# Mutating a minibinder against PTS sugar transporter subunit IIA

Our target was PTS sugar transporter subunit IIA from Candidatus Puniceispirillum sp., possibly a single domain of it.

Target sequence: MPLLDFLPTDGVMTGLSASSKKQLIENIAEHAGSLTGLSARAVFDALMQRERLGSTAIGGGTAIPHAVFADLAHSVVIISILEKPVDFDSNDKKPVDIICTILGPDQADCDHLKLVSTASKRLADDSLRDGLRGARTASDVRRCLQPSQATAA

Starting binder: DDEEKREVERLFRQLRRMIRELMEQGDELDDDELKFLIREIRIYIRRLQRLRPKKEDRQLREYIRLLRRYEREFFEEEGD

Predicted starting complex, target first:
């Protein structure tokens, strides 16, 4: 499942600032509301509920907040690149500056699960993370997220 | 209280969805996807055990037994 198939044009947030994990998720939820028509409060509550079970940080300054919604017909990926890292309760103690938020339908079809797993695998790559940290525009971010085909090897 | 009851309901709803995914479509998942699903199910079960909802104890025990069966089958194939 390519991440780009689920990343809308306005789904990239660069230069984002937040003073806390909660504020960061609130900013993302407001943006998600404008993209999807979901209530920003509903998105915030669902993402925070999952974070309270245990951080969605995967290490290396990256987190993948995720939740499902009955009112969502298709999965949506939102990429947020922060200028200043924010504490995200990561097991490796590293604050996060790369956030890949994944919202999906509330259906038992595994598509949401597969998308989250794909994001986790892609964002474990140091080269991809370095590229995302250097990105200044949505076009830069989308270019980084192209499937790994940079060397036809 | 009422907030705790709503939290328990949401946790069980999400857990039931993930258990259905595992039982109905687990054979369509690769190893990494299956590991992720099992980890997510475990996180929800652990939270529910801490909240200790009495009227759903039987259902939670059934989910725990199912999860342990899949963990044995999956991890034993990976190298005991």

Every structure and every effect on binding here came from computation, with nothing measured experimentally.

## 1. p.Gln25Asn + p.Glu28Arg

This variant was predicted to bind worse than the starting design, our baseline. In the binder's first helix, the shorter Asn25 kept the hydrogen bond to the backbone of target Ala108 but lost touch with Asp109. The backbone of binder Arg28 hydrogen-bonded to target Lys114, though the mutation also put like charges near each other. Either change could have been responsible.

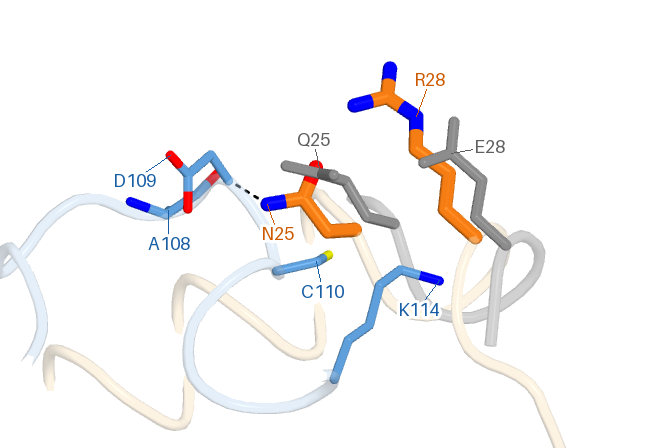
Here are p.Gln25Asn + p.Glu28Arg beside target Ala108, Asp109, Cys110 and Lys114, with old side chains gray, new ones orange and target residues blue. Here and below, any dashes link polar atoms that lie close in one sampled model; some don't hold up in repeat predictions, and the text doesn't count them.

## 2. p.Arg17Phe + p.Arg47Tyr

The calculation disfavored this pair. Binder Arg17, in the first helix, had lain against target Val68, Gln107 and Ala108 and formed a salt bridge with Asp106. Phenylalanine reached target His112 but gave up Ala108 and the charge pairing. In the second helix, Tyr47 met target Leu53 just as arginine had.

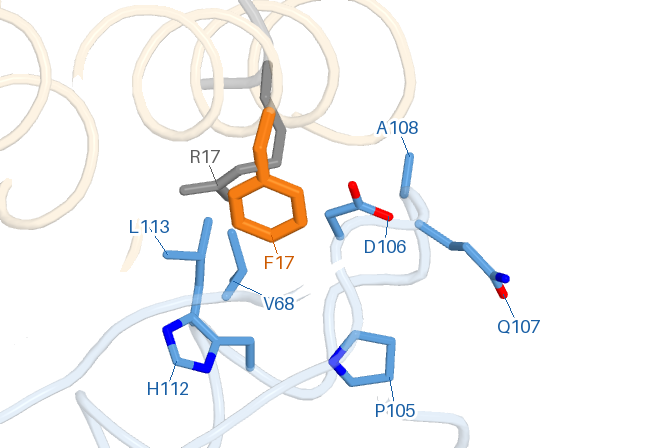
This is p.Arg17Phe among target Val68, Pro105 to Ala108, His112 and Leu113.

## 3. p.Arg47Leu

Here we saw a large predicted loss. Binder Arg47 had rested on target Leu53, and leucine might seem a natural partner there, yet the complex could no longer be placed reliably. The original contact alone did not explain that.

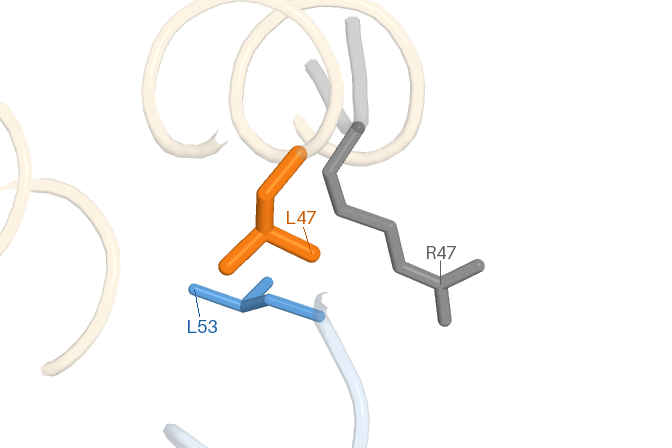
We see p.Arg47Leu next to target Leu53.

## 4. p.Arg17Trp

Tryptophan was predicted to bind worse. It reached target His112 and Leu113 and hydrogen-bonded to the Gln107 backbone, but could not replace the salt bridge to Asp106. Binder Gln25 also lost its hydrogen bond to target Ala108, so the bulky ring may have unsettled its neighbors.

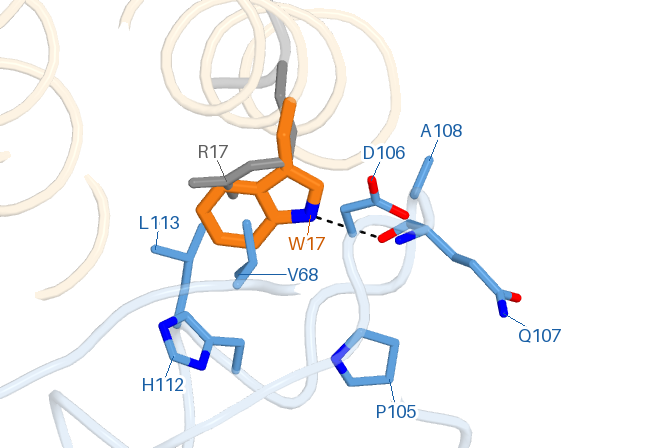
Around p.Arg17Trp are target Val68, Pro105 to Ala108, His112 and Leu113.

## 5. p.Arg10Lys + p.Tyr44Ala

These mutations were strongly disfavored by the calculation, which gave no trustworthy arrangement of the complex. Binder Arg10 had only grazed target Gln49, whereas Tyr44, in the second helix, had leaned on Leu53. Removing the ring seemed the likelier cause, but it was not tested alone.

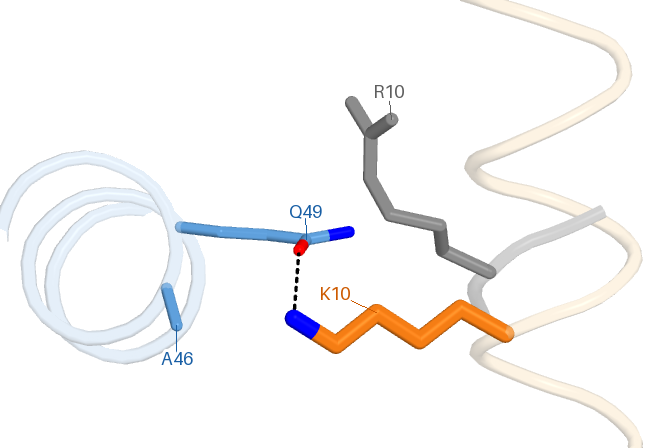
This view shows p.Arg10Lys with target Ala46 and Gln49.

## 6. p.Glu33Asp

Shortening this second-helix acid brought a predicted loss. Glutamate had lain along target Lys114; aspartate instead hydrogen-bonded to Ser117 and paired with Lys121. Meanwhile, binder Glu21 and Gln25 lost contacts with target Ala108, suggesting that the new polar links came at the first helix's expense.

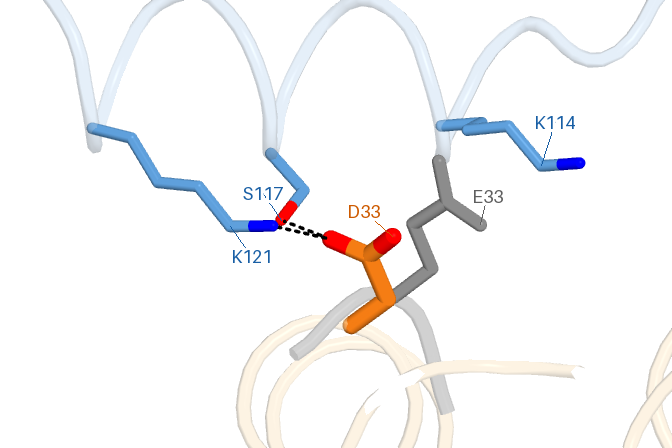
Target Lys114, Ser117 and Lys121 accompany p.Glu33Asp.

## 7. p.Glu40Asp

This variant was predicted to bind far worse. From the second helix, binder Glu40 had made a salt bridge with target Arg50 and a hydrogen bond to His66. With aspartate, no dependable binding geometry emerged. The charge was the same, so reach probably mattered.

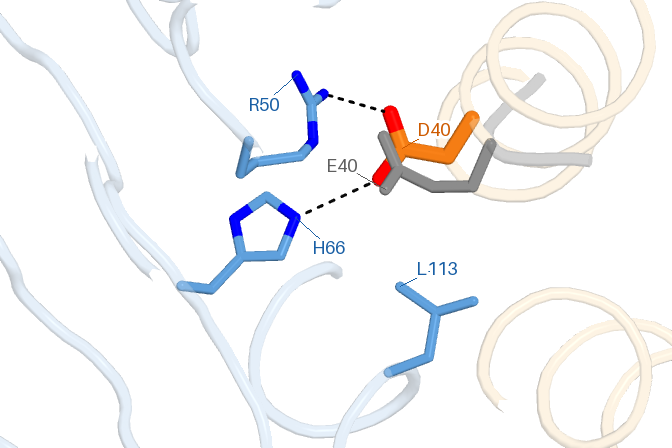
Here is p.Glu40Asp with target Arg50, His66 and Leu113.

## 8. p.Arg17Ala

The calculation disfavored alanine. It still touched target Val68 and Asp106, but the salt bridge and the contacts with Gln107 and Ala108 were gone. Binder Gln25 again lost its hydrogen bond to target Ala108. Excess bulk, then, could not be the whole story at position 17.

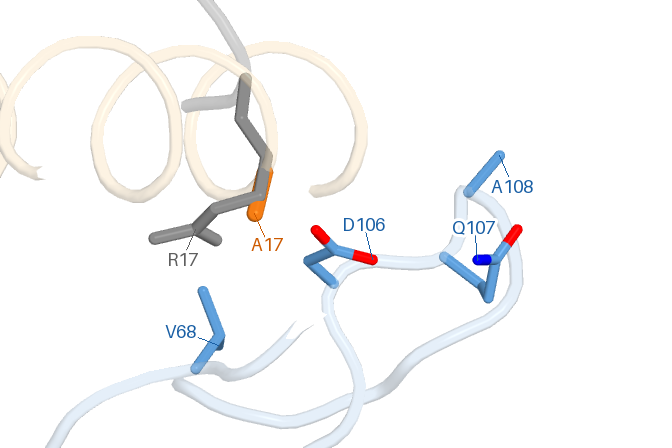
We see p.Arg17Ala beside target Val68, Asp106, Gln107 and Ala108.

## 9. p.Glu21Ile

This mutation gave a predicted gain and became the baseline. In the first helix, binder Glu21 had touched target Ala108 and Cys110; isoleucine kept both and added Asp109. Binder Gln25 gained a hydrogen bond to the target's Cys110 backbone, while binder Glu28 and Glu33 bonded to target Lys114. Swapping an acid for a nonpolar side chain plausibly let the helix settle against this acidic loop.

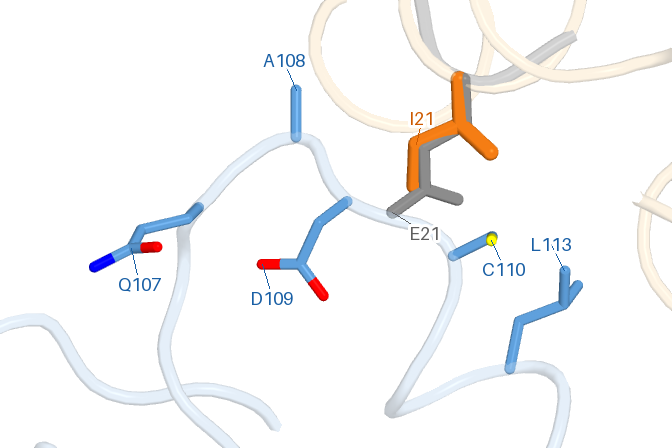
This is p.Glu21Ile with target Gln107 to Cys110 and Leu113.

## 10. p.Leu37Phe + p.Tyr44Leu

Against the new baseline, this pair was predicted to bind much worse. Binder Phe37, in the second helix, still met target Leu113. But where Tyr44 had covered target Arg50 and Leu53, leucine only brushed Leu53, and binder Arg17 slipped off target Val68 and Gln107. Suspicion again fell on losing the tyrosine, though crowding by Phe37 remained possible.

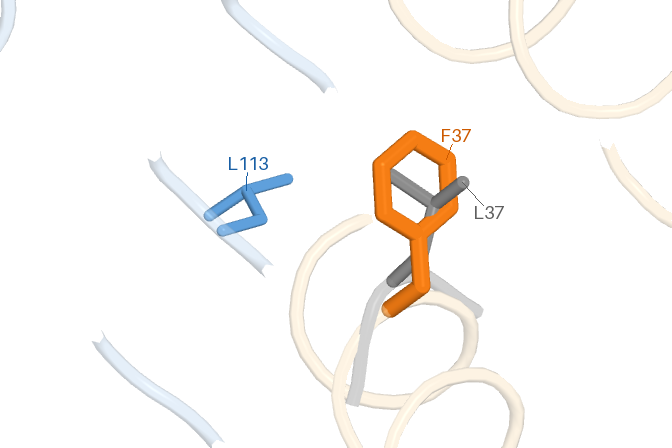
Here p.Leu37Phe appears with target Leu113.

## 11. p.Arg17Leu

The result was a predicted loss. Leucine retained target Asp106, Gln107 and Ala108 but not Val68. In this baseline, binder Arg17 had no salt bridge to lose, so its advantage over every replacement may have involved length and flexibility as well as charge.

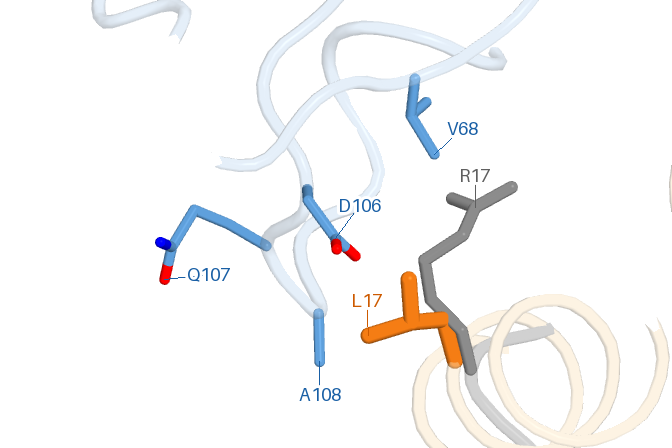
Target Val68, Asp106, Gln107 and Ala108 frame p.Arg17Leu.

## 12. p.Arg13His + p.Phe36Leu

The calculation favored this variant, and both mutations joined Ile21 in the baseline. In the binder's first helix, Arg13 had made no lasting contact, whereas histidine rested on target Asp106 and hydrogen-bonded to it. In the second, Leu36 kept target Leu113 and Val116 and traded His66 for Ser117, perhaps fitting the target helix more comfortably. We could not divide the credit.

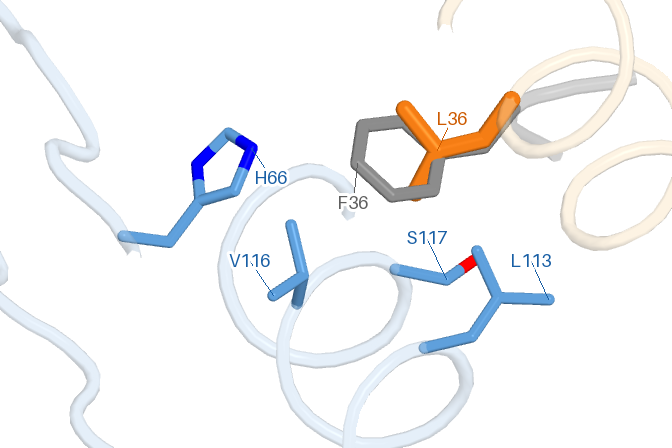
This view shows p.Phe36Leu with target His66, Leu113, Val116 and Ser117.

## 13. p.Ile43Leu

Predicted binding was essentially unchanged, and the baseline stayed. From the binder's second helix, both isomers touched target Leu53, so this contact apparently tolerated either branching pattern.

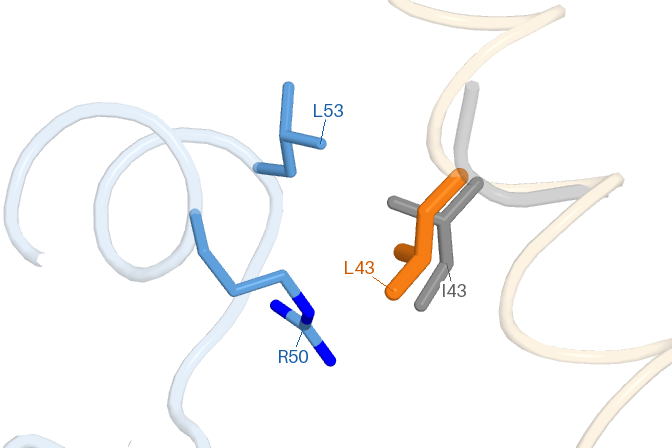
We see p.Ile43Leu beside target Arg50 and Leu53.

## 14. p.Leu37Ala + p.Ile43Leu

This pair was neutral in the calculation and was not adopted. Binder Ala37 still touched target Leu113, and Leu43 still met Leu53. Since p.Ile43Leu alone had been neutral, position 37 seemed not to need leucine's bulk.

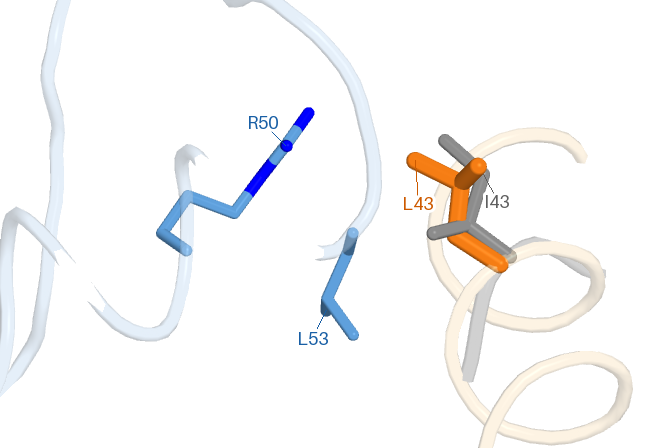
This variant's p.Ile43Leu is drawn with target Arg50 and Leu53.

## 15. p.His13Phe + p.Arg20Lys

There was no clear predicted gain or loss, so the baseline held. Binder Phe13 lay against target Asp106 without histidine's hydrogen bond, and Lys20 touched Ala108 as arginine had. Binder Arg17 lost the salt bridge to target Asp106 that it made in this baseline, while Tyr44 gained contact with target Arg50. Those polar links to Asp106 therefore looked dispensable here.

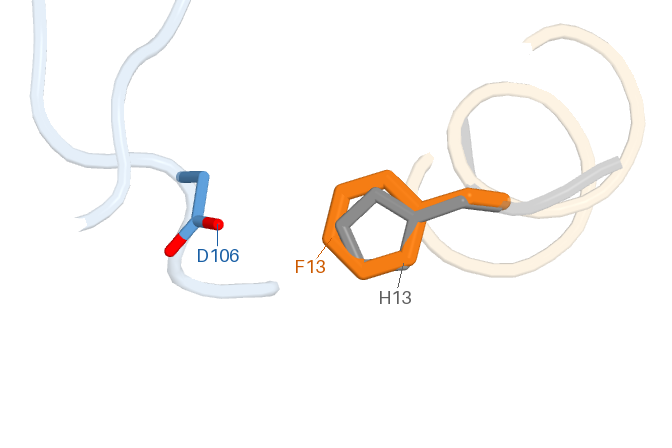
Here is p.His13Phe next to target Asp106.

## 16. p.Leu37Ser + p.Glu40Arg

The calculation disfavored this combination. Binder Ser37 maintained contact with target Leu113, but Arg40 lost glutamate's bonds to Arg50 and His66 and put a positive charge near Arg50. Repulsion was the likely explanation, although the polar serine may have contributed.

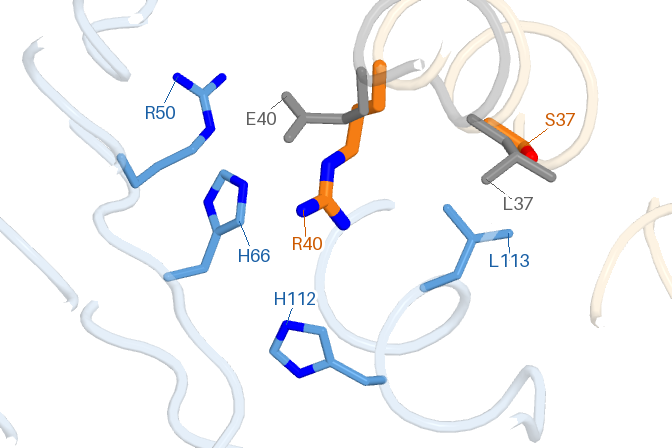
Target Arg50, His66, His112 and Leu113 are shown with p.Leu37Ser + p.Glu40Arg.

## 17. p.Glu40Arg + p.Ile43Phe

These mutations produced a large predicted loss. Binder Arg40 hydrogen-bonded to target His66 this time, but still faced the like charge of Arg50. Binder Phe43 hardly reached target Leu53, and binder Leu11 lost it altogether. Poorer nonpolar contact may have compounded the charge mismatch.

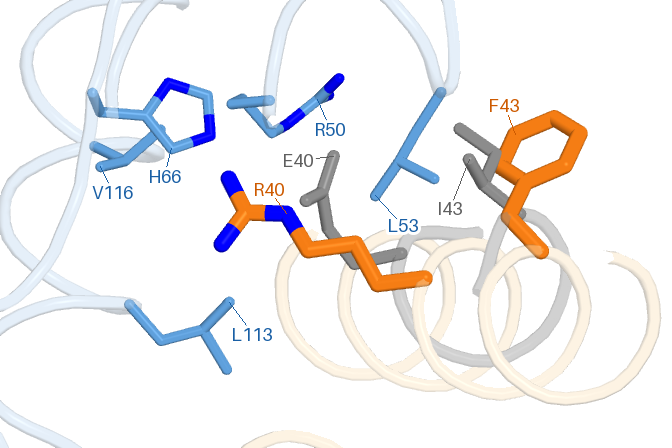
We see p.Glu40Arg + p.Ile43Phe among target Arg50, Leu53, His66, Leu113 and Val116.

## 18. p.Leu36Arg + p.Glu40Phe

This variant was predicted to bind far worse. The binder adopted a different pose, with neither new side chain consistently touching the target. Binder Leu36's fit against target Leu113, Val116 and Ser117 was gone, as were Glu40's bonds to Arg50 and His66. Placing a charge on a largely nonpolar patch while removing a salt bridge probably undermined the second helix's hold.

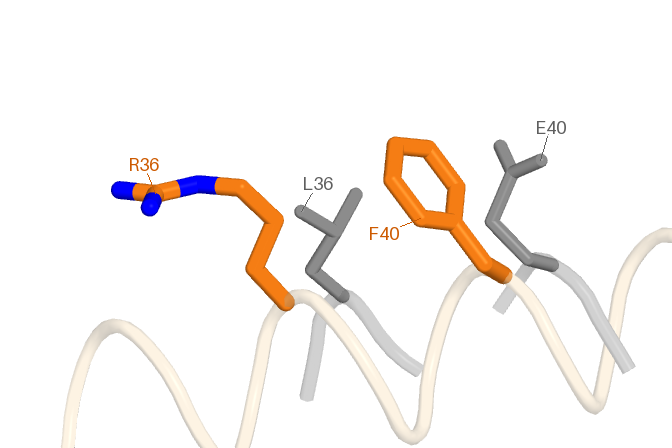
This shows p.Leu36Arg + p.Glu40Phe, with the old binder laid onto the new pose and no target residue near enough to draw.

## What the predictions favored

The best design was variant 12, carrying p.Arg13His + p.Glu21Ile + p.Phe36Leu. It was predicted to bind far better than the start, with a confidently modelled interface.

Final binder: DDEEKREVERLFHQLRRMIRILMEQGDELDDDELKLLIREIRIYIRRLQRLRPKKEDRQLREYIRLLRRYEREFFEEEGD

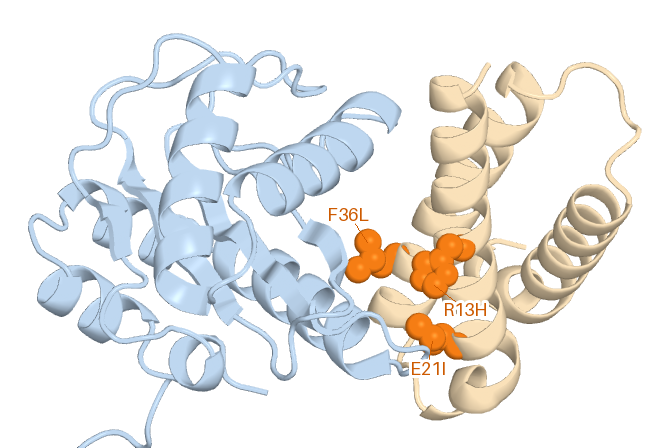
This is the whole final complex, target pale blue and binder pale orange, with side chains that differ from the start as orange spheres.

So what did this target want? Along its loop from Asp106 to Asp109 and the adjoining Cys110, the predictions favored a binder with long, flexible Arg17, nonpolar Ile21, and Gln25 bonding to the target backbone. At binder position 13, a ring against target Asp106 was acceptable with or without a hydrogen bond.

On the target helix that followed, the favored design set nonpolar Leu36 against Leu113 and Val116, and binder acids at positions 30, 32 and 33 against Lys114 and Lys121. Binder Glu40 supplied the charge and reach for target Arg50 and His66, while binder Leu11, Ile43, Tyr44 and Arg47 gathered around target Leu53. There was room for alanine at binder position 37 and leucine at 43.

The calculation argued against shortening the binder's Glu33 or Glu40, facing target Arg50 with a positive charge, and swapping binder Arg17 or Arg47 for the hydrophobic residues tried. Shrinking binder Tyr44 also looked risky, though it was only ever tested alongside another mutation.